# Nanobody against a DUF433 domain-containing protein: design notes

The target is a DUF433 domain-containing protein from Pseudomonadota, and the binder is a nanobody (VHH). No measured affinities support the outcomes below; structures and binding calls alike are computed predictions.

Target sequence: MNLTGVGLYTFSEVSKLTDIPAQDLRRWLRGYSHKLEKSDERKEIEPLWESELDSYGIDGVTFHELLEVRFVQAFREHGVSLQTIRRASINARELFNHEFPFTCKRFQTDGRTIFAGAIKESGETEFLDMVKKQYAFEQVIKPSLYKGIEFGDDDLASKWYPLERNKSVVLDPKFSFGKPIVTDGHIRTSILYDAFKAEGNQRIVSKLYDVPITSVEAAIKFEERLAA

Starting nanobody: QVQLVESGGGLVQPGGSLRLSCVASGFTSTTRAMNWFRQAPGKEREFVAGVAGRTGKTYYADSVKGRFTVSRDDAKNTVYLQMNSLKPEDTGVYYCKRWDRSSDNYLWGQGTQVTVSS

The two are predicted to dock like this:
Amino acid sequence: MNLTGVGLYTFSEVSKLTDIPAQDLRRWLRGYSHKLEKSDERKEIEPLWESELDSYGIDGVTFHELLEVRFVQAFREHGVSLQTIRRASINARELFNHEFPFTCKRFQTDGRTIFAGAIKESGETEFLDMVKKQYAFEQVIKPSLYKGIEFGDDDLASKWYPLERNKSVVLDPKFSFGKPIVTDGHIRTSILYDAFKAEGNQRIVSKLYDVPITSVEAAIKFEERLAA
Amino acid sequence: QVQLVESGGGLVQPGGSLRLSCVASGFTSTTRAMNWFRQAPGKEREFVAGVAGRTGKTYYADSVKGRFTVSRDDAKNTVYLQMNSLKPEDTGVYYCKRWDRSSDNYLWGQGTQVTVSS
């Protein structure tokens, strides 16, 4: 099996990268079951989309799934139900012919209509709910969720710079299974951070791994943000 | 109680064929992705084939492409592995694997032995 260009993250890693609880990620990407009220019956809830890694029996998340869940979380934080999000994803996937439509640039222009249709199909049509959902959509498509994403010619995300304007740290699924690396030298940020904790001196780490000191600084900043 | 039960293993000559079955019981969903793994003596378990739940798309390890076919019968909650042109290198214990939503983890069957030998 070839994971080059796909990325492979644990649910715990994605949780740290996105600040989304790992249990929510598992529920969204693998589905879950819950007990029906006043019954011993259980209902299984389908995942938001079909995960390629699940078809290989791999307990993990791809690079494109990592980016897409950031949008799902934004919708959730503004009170949009998973049922509405699922319908929006299905409708947008069909319209765009694109597996991860929320991350797609086209969603910024065409997503309003798709999102409105998904609200109607889900049965969430109360006037107050419609106003709240219009606001939620506008918050989700804010440029901040798209910042740091570099797109390829196929309109798919190719890289993510989690420090945005500081491009010293990158997630690129072509390298290290998409794990965070410094752009110069492609060294894992975790390796540089562990070395810094052992040495106590950024200049020593910079010389040890032959990377710019600014890359060491960015790796430390990035790793400390994940640990917080 | 959820479980996966493999069957259909046995002794076969090189070039022969076998059909493995994996019956899933206790699950309320019959449309989940299912996977076949195998383990040769002294080696780690390795992926053999998988079938997606919704789309039915199939995936194969390079070592079995063109010789093995995975398929499913959702009405019986069963996944099959048709193994043709068997080689001694295909010898091992074959396991099926499926995500269990109630435990948030993968469930393994107990396995079925396949032996390819003259």

Residues are numbered sequentially along each chain. In the starting model, all three CDRs contacted the target. From CDR1, Arg32 formed a salt bridge with target Asp54. In CDR2, Thr55 hydrogen-bonded to target Glu50, and Tyr59 lay against target Glu52, Ser55 and Tyr56. In CDR3, Trp99 contacted target Arg26 and Arg30, Arg101 formed salt bridges with target Glu44 and Glu46, and Tyr106 reached target Asp54 and the loop at Gly57, Ile58 and Asp59.

Each mutant below was built on the best design so far and compared with it.

## 1. Thr28Ser and Tyr59Leu

Thr28 in CDR1 hydrogen-bonded to target Glu44 and touched its side chain. Tyr59 in CDR2 covered target Glu52, Ser55 and Tyr56.

The pair is predicted to be tolerated, with binding about unchanged, so the starting design stayed in place. Ser28 kept contact with Glu44 but lost the hydrogen bond, while Leu59 still covered Ser55 and Tyr56. Leucine is probably greasy enough to preserve much of the tyrosine's contact.

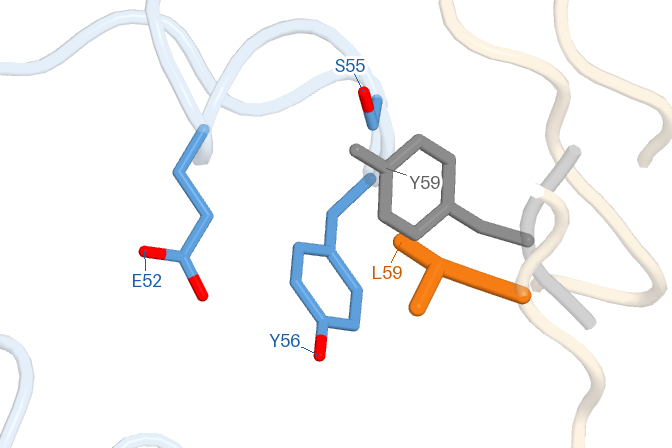
Tyr59Leu beside target Glu52, Ser55 and Tyr56, with the old side chain gray, the new one orange and the target's residues blue. Throughout, dashed lines are the polar contacts of just the one model drawn; some don't hold up in repeat predictions, and the text doesn't count them.

## 2. Ser29Asp and Gly50His

Ser29 in CDR1 made a backbone hydrogen bond to target Glu44. Gly50 in CDR2 had only marginal contact with target Ser55.

This mutant is predicted to be severely damaging and was dropped. The model could not place it reliably, so there are no new contacts to read. Asp29 would bring negative charge towards Glu44, and His50 would add bulk where there had been no side chain; either could be responsible.

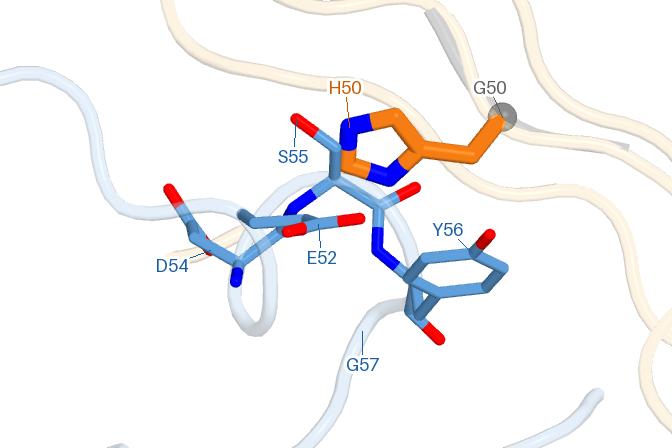
Gly50His laid onto the earlier design's pose, near target Glu52, Asp54, Ser55, Tyr56 and Gly57.

## 3. Ser29Tyr and Tyr59Asp

The same Ser29 was replaced again, this time by a large aromatic residue. The second substitution exchanged the Tyr59 aromatic ring, with its contacts to target Glu52, Ser55 and Tyr56, for a short acid.

Binding is predicted to diminish greatly, and the starting design remained the best design so far. Again, no dependable pose emerged. A likely problem is Asp59, which would lose the aromatic surface and put negative charge near Glu52, but this mutant alone cannot separate the two substitutions.

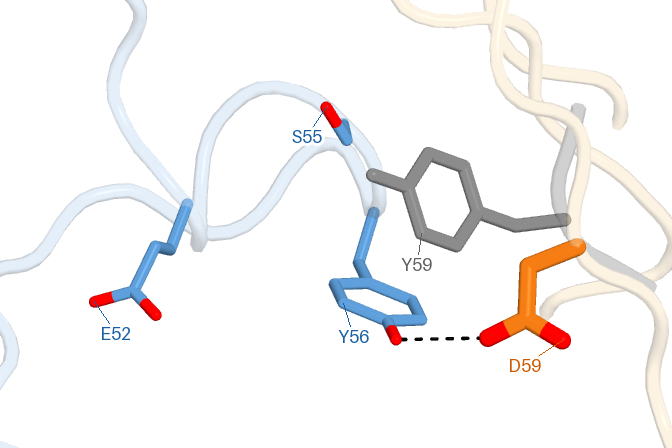
Tyr59Asp beside target Glu52, Ser55 and Tyr56.

## 4. Thr55Ser and Trp99Tyr

Thr55 in CDR2 held target Glu50 through both backbone and side-chain hydrogen bonds. Trp99 in CDR3 lay against target Arg26 and Arg30.

The pair is predicted to be advantageous, a clear gain, and became the best design so far. Ser55 kept both hydrogen bonds, and Tyr99 kept Arg30 but not Arg26. Elsewhere, binder Arg54 gained a salt bridge with target Glu46, which may have helped. The contacts do not show which substitution mattered more.

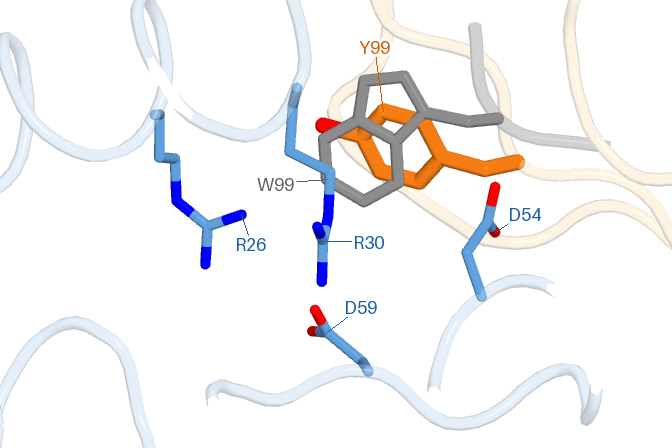
Trp99Tyr near target Arg26, Arg30, Asp54 and Asp59.

## 5. Asn35Gly and Asp104Gln

Both substitutions removed existing polar contacts. The Asn35 side chain hydrogen-bonded to the backbone of target Asp54 and Gly57, and Asp104 in CDR3 formed a salt bridge with target Arg26.

Even so, this mutant is predicted to boost binding clearly, and it was carried forward. Gly35 made only slight contact with Ser55, while Gln104 hydrogen-bonded to target Gln23. Binder Arg32 switched its salt bridge from Asp54 to Glu44. The contact changes do not fully explain the gain, since several favorable interactions were lost.

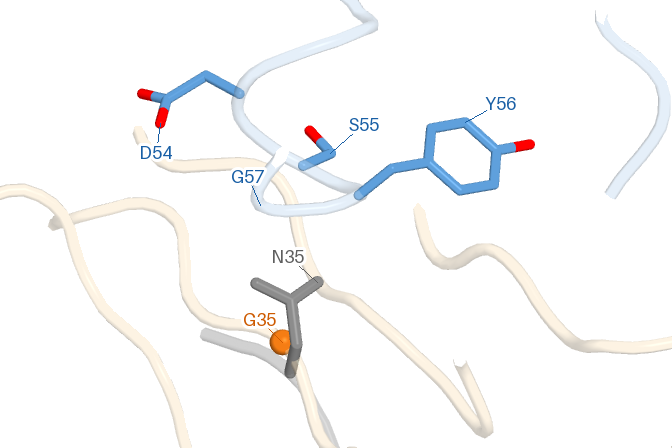
Asn35Gly near target Asp54, Ser55, Tyr56 and Gly57.

## 6. Thr28Glu and Arg54Gln

Thr28 still hydrogen-bonded to target Glu44. Arg54 in CDR2 made a backbone hydrogen bond to target Glu50.

The substitutions are predicted to be tolerated, leaving binding roughly level and the best design so far unchanged. Glu28 stayed against Glu44 without the hydrogen bond. Gln54 kept its bond to Glu50, plausibly because that bond comes from the backbone rather than the side chain.

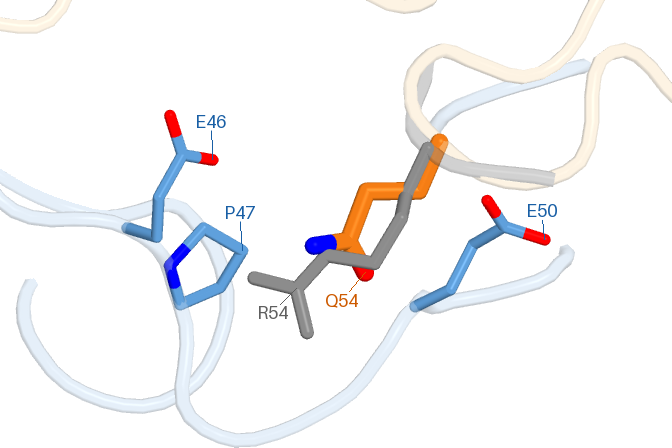
Arg54Gln near target Glu46, Pro47 and Glu50.

## 7. Ser29Tyr and Gln104His

Ser29 now only grazed target Glu44 and Glu46. Gln104 hydrogen-bonded to target Gln23.

Predicted binding was essentially unchanged, so this mutant was not adopted. Tyr29 found no lasting partner on the target, and His104 traded the Gln23 bond for contact with target Tyr32, perhaps enough to compensate. Because Tyr29 was tolerated here, suspicion for the third mutant's failure leans towards Asp59, although the backgrounds differ.

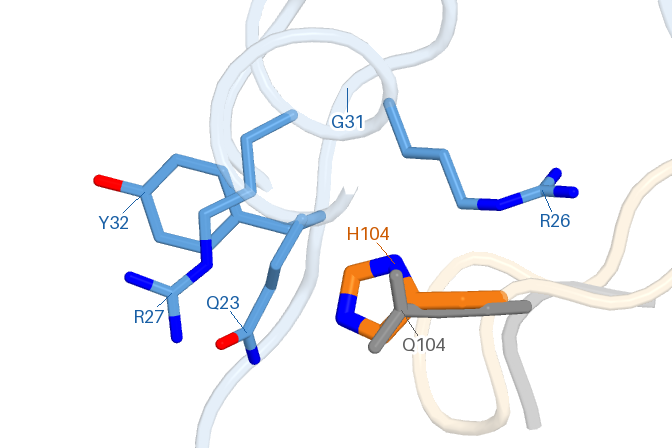
Gln104His near target Gln23, Arg26, Arg27, Gly31 and Tyr32.

## 8. Tyr59Leu and Tyr106Ile

Tyr59 covered target Glu52, Ser55 and Tyr56. Tyr106 in CDR3 did more: it hydrogen-bonded to target Arg30, Asp54 and the backbone of Ile58, and lay against Gly57, Ile58 and Asp59.

The pair is predicted to be highly damaging and was rejected, with no trustworthy pose. Leu59 had been tolerated in the starting background, which points towards Ile106. Isoleucine is greasy but cannot make the tyrosine's side-chain hydrogen bonds.

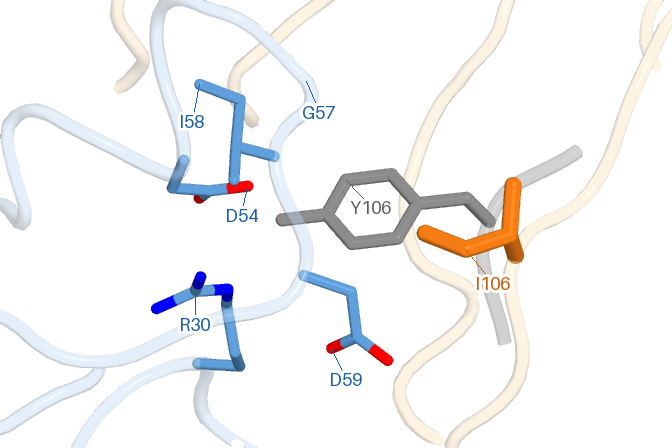
Tyr106Ile near target Arg30, Asp54, Gly57, Ile58 and Asp59.

## 9. Tyr99Trp and Gln104Asp

These substitutions restored the starting residues at both positions. Tyr99 lay against target Arg30, and Gln104 hydrogen-bonded to target Gln23.

The mutant is predicted to diminish binding, and the best design so far was kept. Trp99 still contacted Arg30, but Asp104 made only a backbone hydrogen bond to Arg26, without regaining its earlier salt bridge. Binder Arg32 returned from Glu44 to Asp54. Losing the glutamine's side-chain bond may have contributed, though the pair cannot be separated.

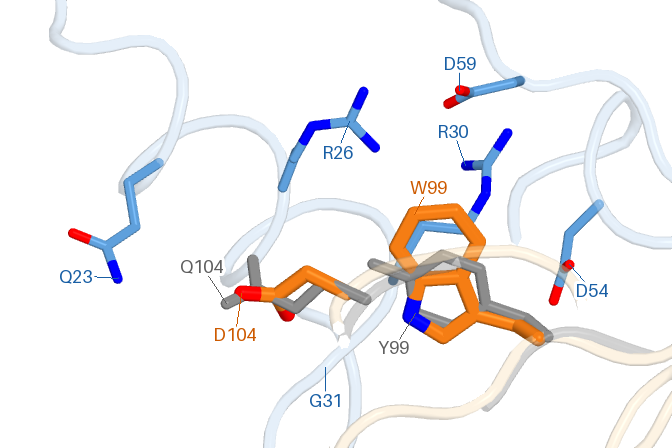
Tyr99Trp and Gln104Asp near target Gln23, Arg26, Arg30, Gly31, Asp54 and Asp59.

## 10. Ser55Asn and Tyr99Leu

Ser55 held target Glu50 with backbone and side-chain hydrogen bonds. Tyr99 contacted target Arg30.

Binding is predicted to fall sharply, and the mutant was discarded. Asn55 lost both bonds and only skimmed Glu50, while Leu99 still touched Arg30. Neighboring Gly53 gained a backbone bond to Glu50, but binder Tyr106 lost its bond to the Ile58 backbone. The loss of Ser55's bonds is a plausible cause, with Leu99's share unresolved.

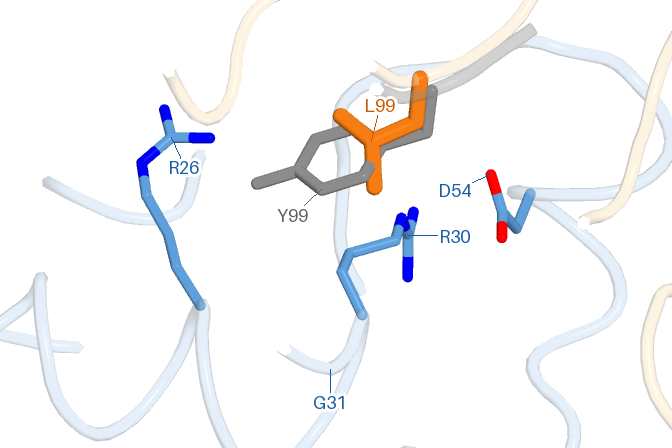
Tyr99Leu near target Arg26, Arg30, Gly31 and Asp54.

## 11. Ser102Thr and Tyr106Ser

Ser102 in CDR3 had slight contact with target Ser33 and Arg42. Tyr106 retained its hydrogen bonds to target Arg30, Asp54 and the Ile58 backbone, along with its broad loop contact.

This mutant is predicted to be severely damaging, and it was not kept. The model gave no reliable placement. Serine retains a hydroxyl but lacks the aromatic ring and reach of tyrosine, a likely reason given how little Ser102 touched.

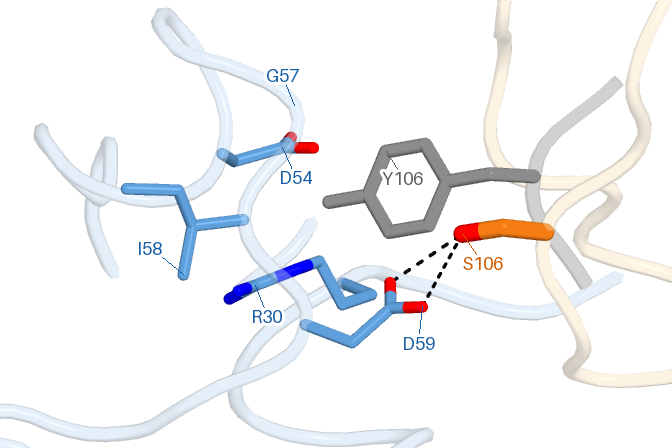
Tyr106Ser near target Arg30, Asp54, Gly57, Ile58 and Asp59.

## 12. Ser55Gly and Tyr99Pro

Ser55 was again the residue bonded to target Glu50, and Tyr99 the one against target Arg30.

The substitutions are predicted to be strongly damaging, so the best design so far stood. Gly55 lost its stable contact with the target. Pro99 left Arg30 for Asp54, and binder Arg32 lost its salt bridge with Glu44. New backbone bonds from Ala33 and Gly53 to Glu50 evidently did not compensate. Glycine has no side chain to replace the serine's hydroxyl, but proline could also have contributed.

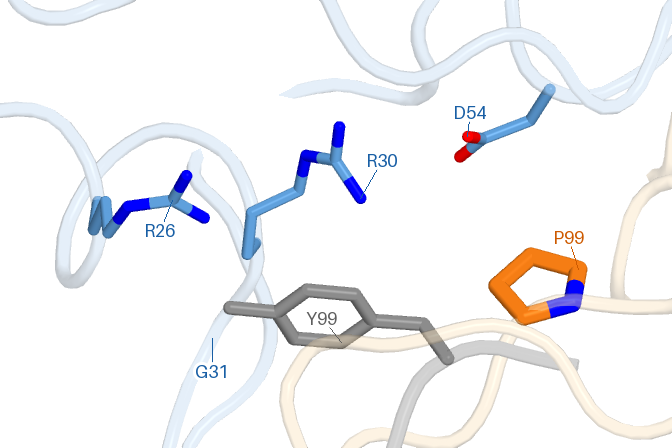
Tyr99Pro near target Arg26, Arg30, Gly31 and Asp54.

## 13. Arg32Glu and Tyr59Met

Arg32 in CDR1 formed a salt bridge with target Glu44. Tyr59 covered target Glu52, Ser55 and Tyr56.

The pair is predicted to diminish binding, and nothing was carried forward. Glu32 sat near target Asp54, acid beside acid, while Met59 kept Ser55 and Tyr56 but lost Glu52. Charge reversal at position 32 is the likelier cause, since leucine, another greasy residue, had been tolerated at 59 in the starting background.

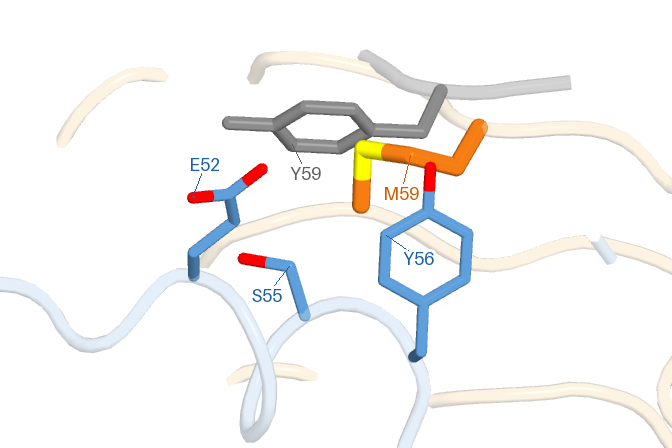
Tyr59Met beside target Glu52, Ser55 and Tyr56.

## 14. Ser29Asn and Tyr106Glu

Ser29 grazed target Glu44 and Glu46. Tyr106 spanned target Arg30, Asp54 and the Gly57 to Asp59 loop.

Binding is predicted to diminish greatly, and the best design so far was retained. Asn29 contacted Glu44, but Glu106 sat near Asp59, and the nanobody settled differently on the target. Repulsion between the two acids, together with the lost aromatic ring, is a plausible reason.

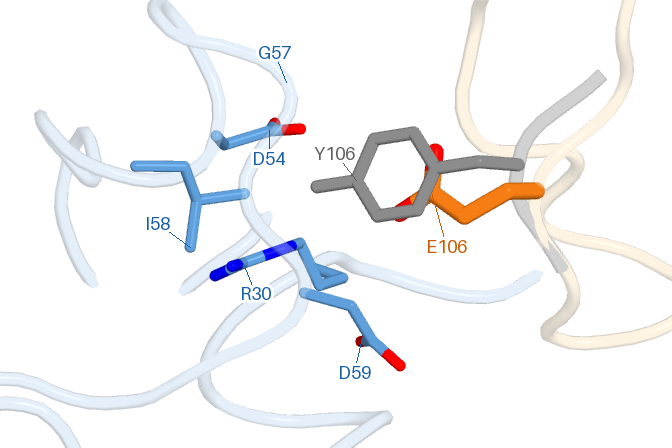
Tyr106Glu near target Arg30, Asp54, Gly57, Ile58 and Asp59.

## The final design

The overall best design was the fifth mutant. It carried Asn35Gly, Thr55Ser, Trp99Tyr and Asp104Gln, and is predicted to bind far better than the starting nanobody.

Final nanobody: QVQLVESGGGLVQPGGSLRLSCVASGFTSTTRAMGWFRQAPGKEREFVAGVAGRSGKTYYADSVKGRFTVSRDDAKNTVYLQMNSLKPEDTGVYYCKRYDRSSQNYLWGQGTQVTVSS

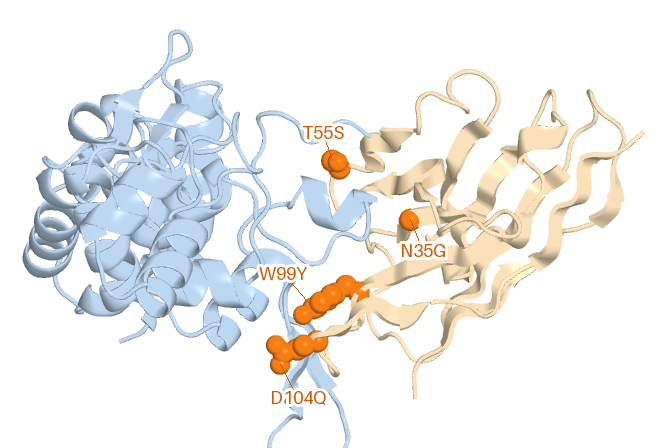
The whole final complex, with the target pale blue, the binder pale orange and the side chains that differ from the start shown as orange spheres.

## What this target wants from a binder

The predictions favor tyrosine at binder position 106, where aromatic surface and hydrogen bonding meet target Arg30, Asp54 and the Gly57 to Asp59 loop. Isoleucine, serine and glutamate there all came in strongly damaging pairs.

At position 55, a small hydroxyl residue suits target Glu50. Asparagine and glycine lost those bonds, although position 99 changed alongside them each time. Tyrosine is the favored choice at 99, and glutamine at 104 was part of the best combination, with histidine tolerated. Glycine at 35 also belonged to that combination, but its own effect is unknown.

Position 59 favors a broad, largely greasy side chain: tyrosine was kept and leucine was tolerated once, while aspartate appeared in a failed pair. Arginine at 32 and 101 suits the acidic patch formed by target Glu44, Glu46 and Asp54, though 101 was never varied. Positions 28 and 54 look more forgiving.

Above all, the predictions advise against placing new acids beside the target's own, and against giving up the tyrosine at 106.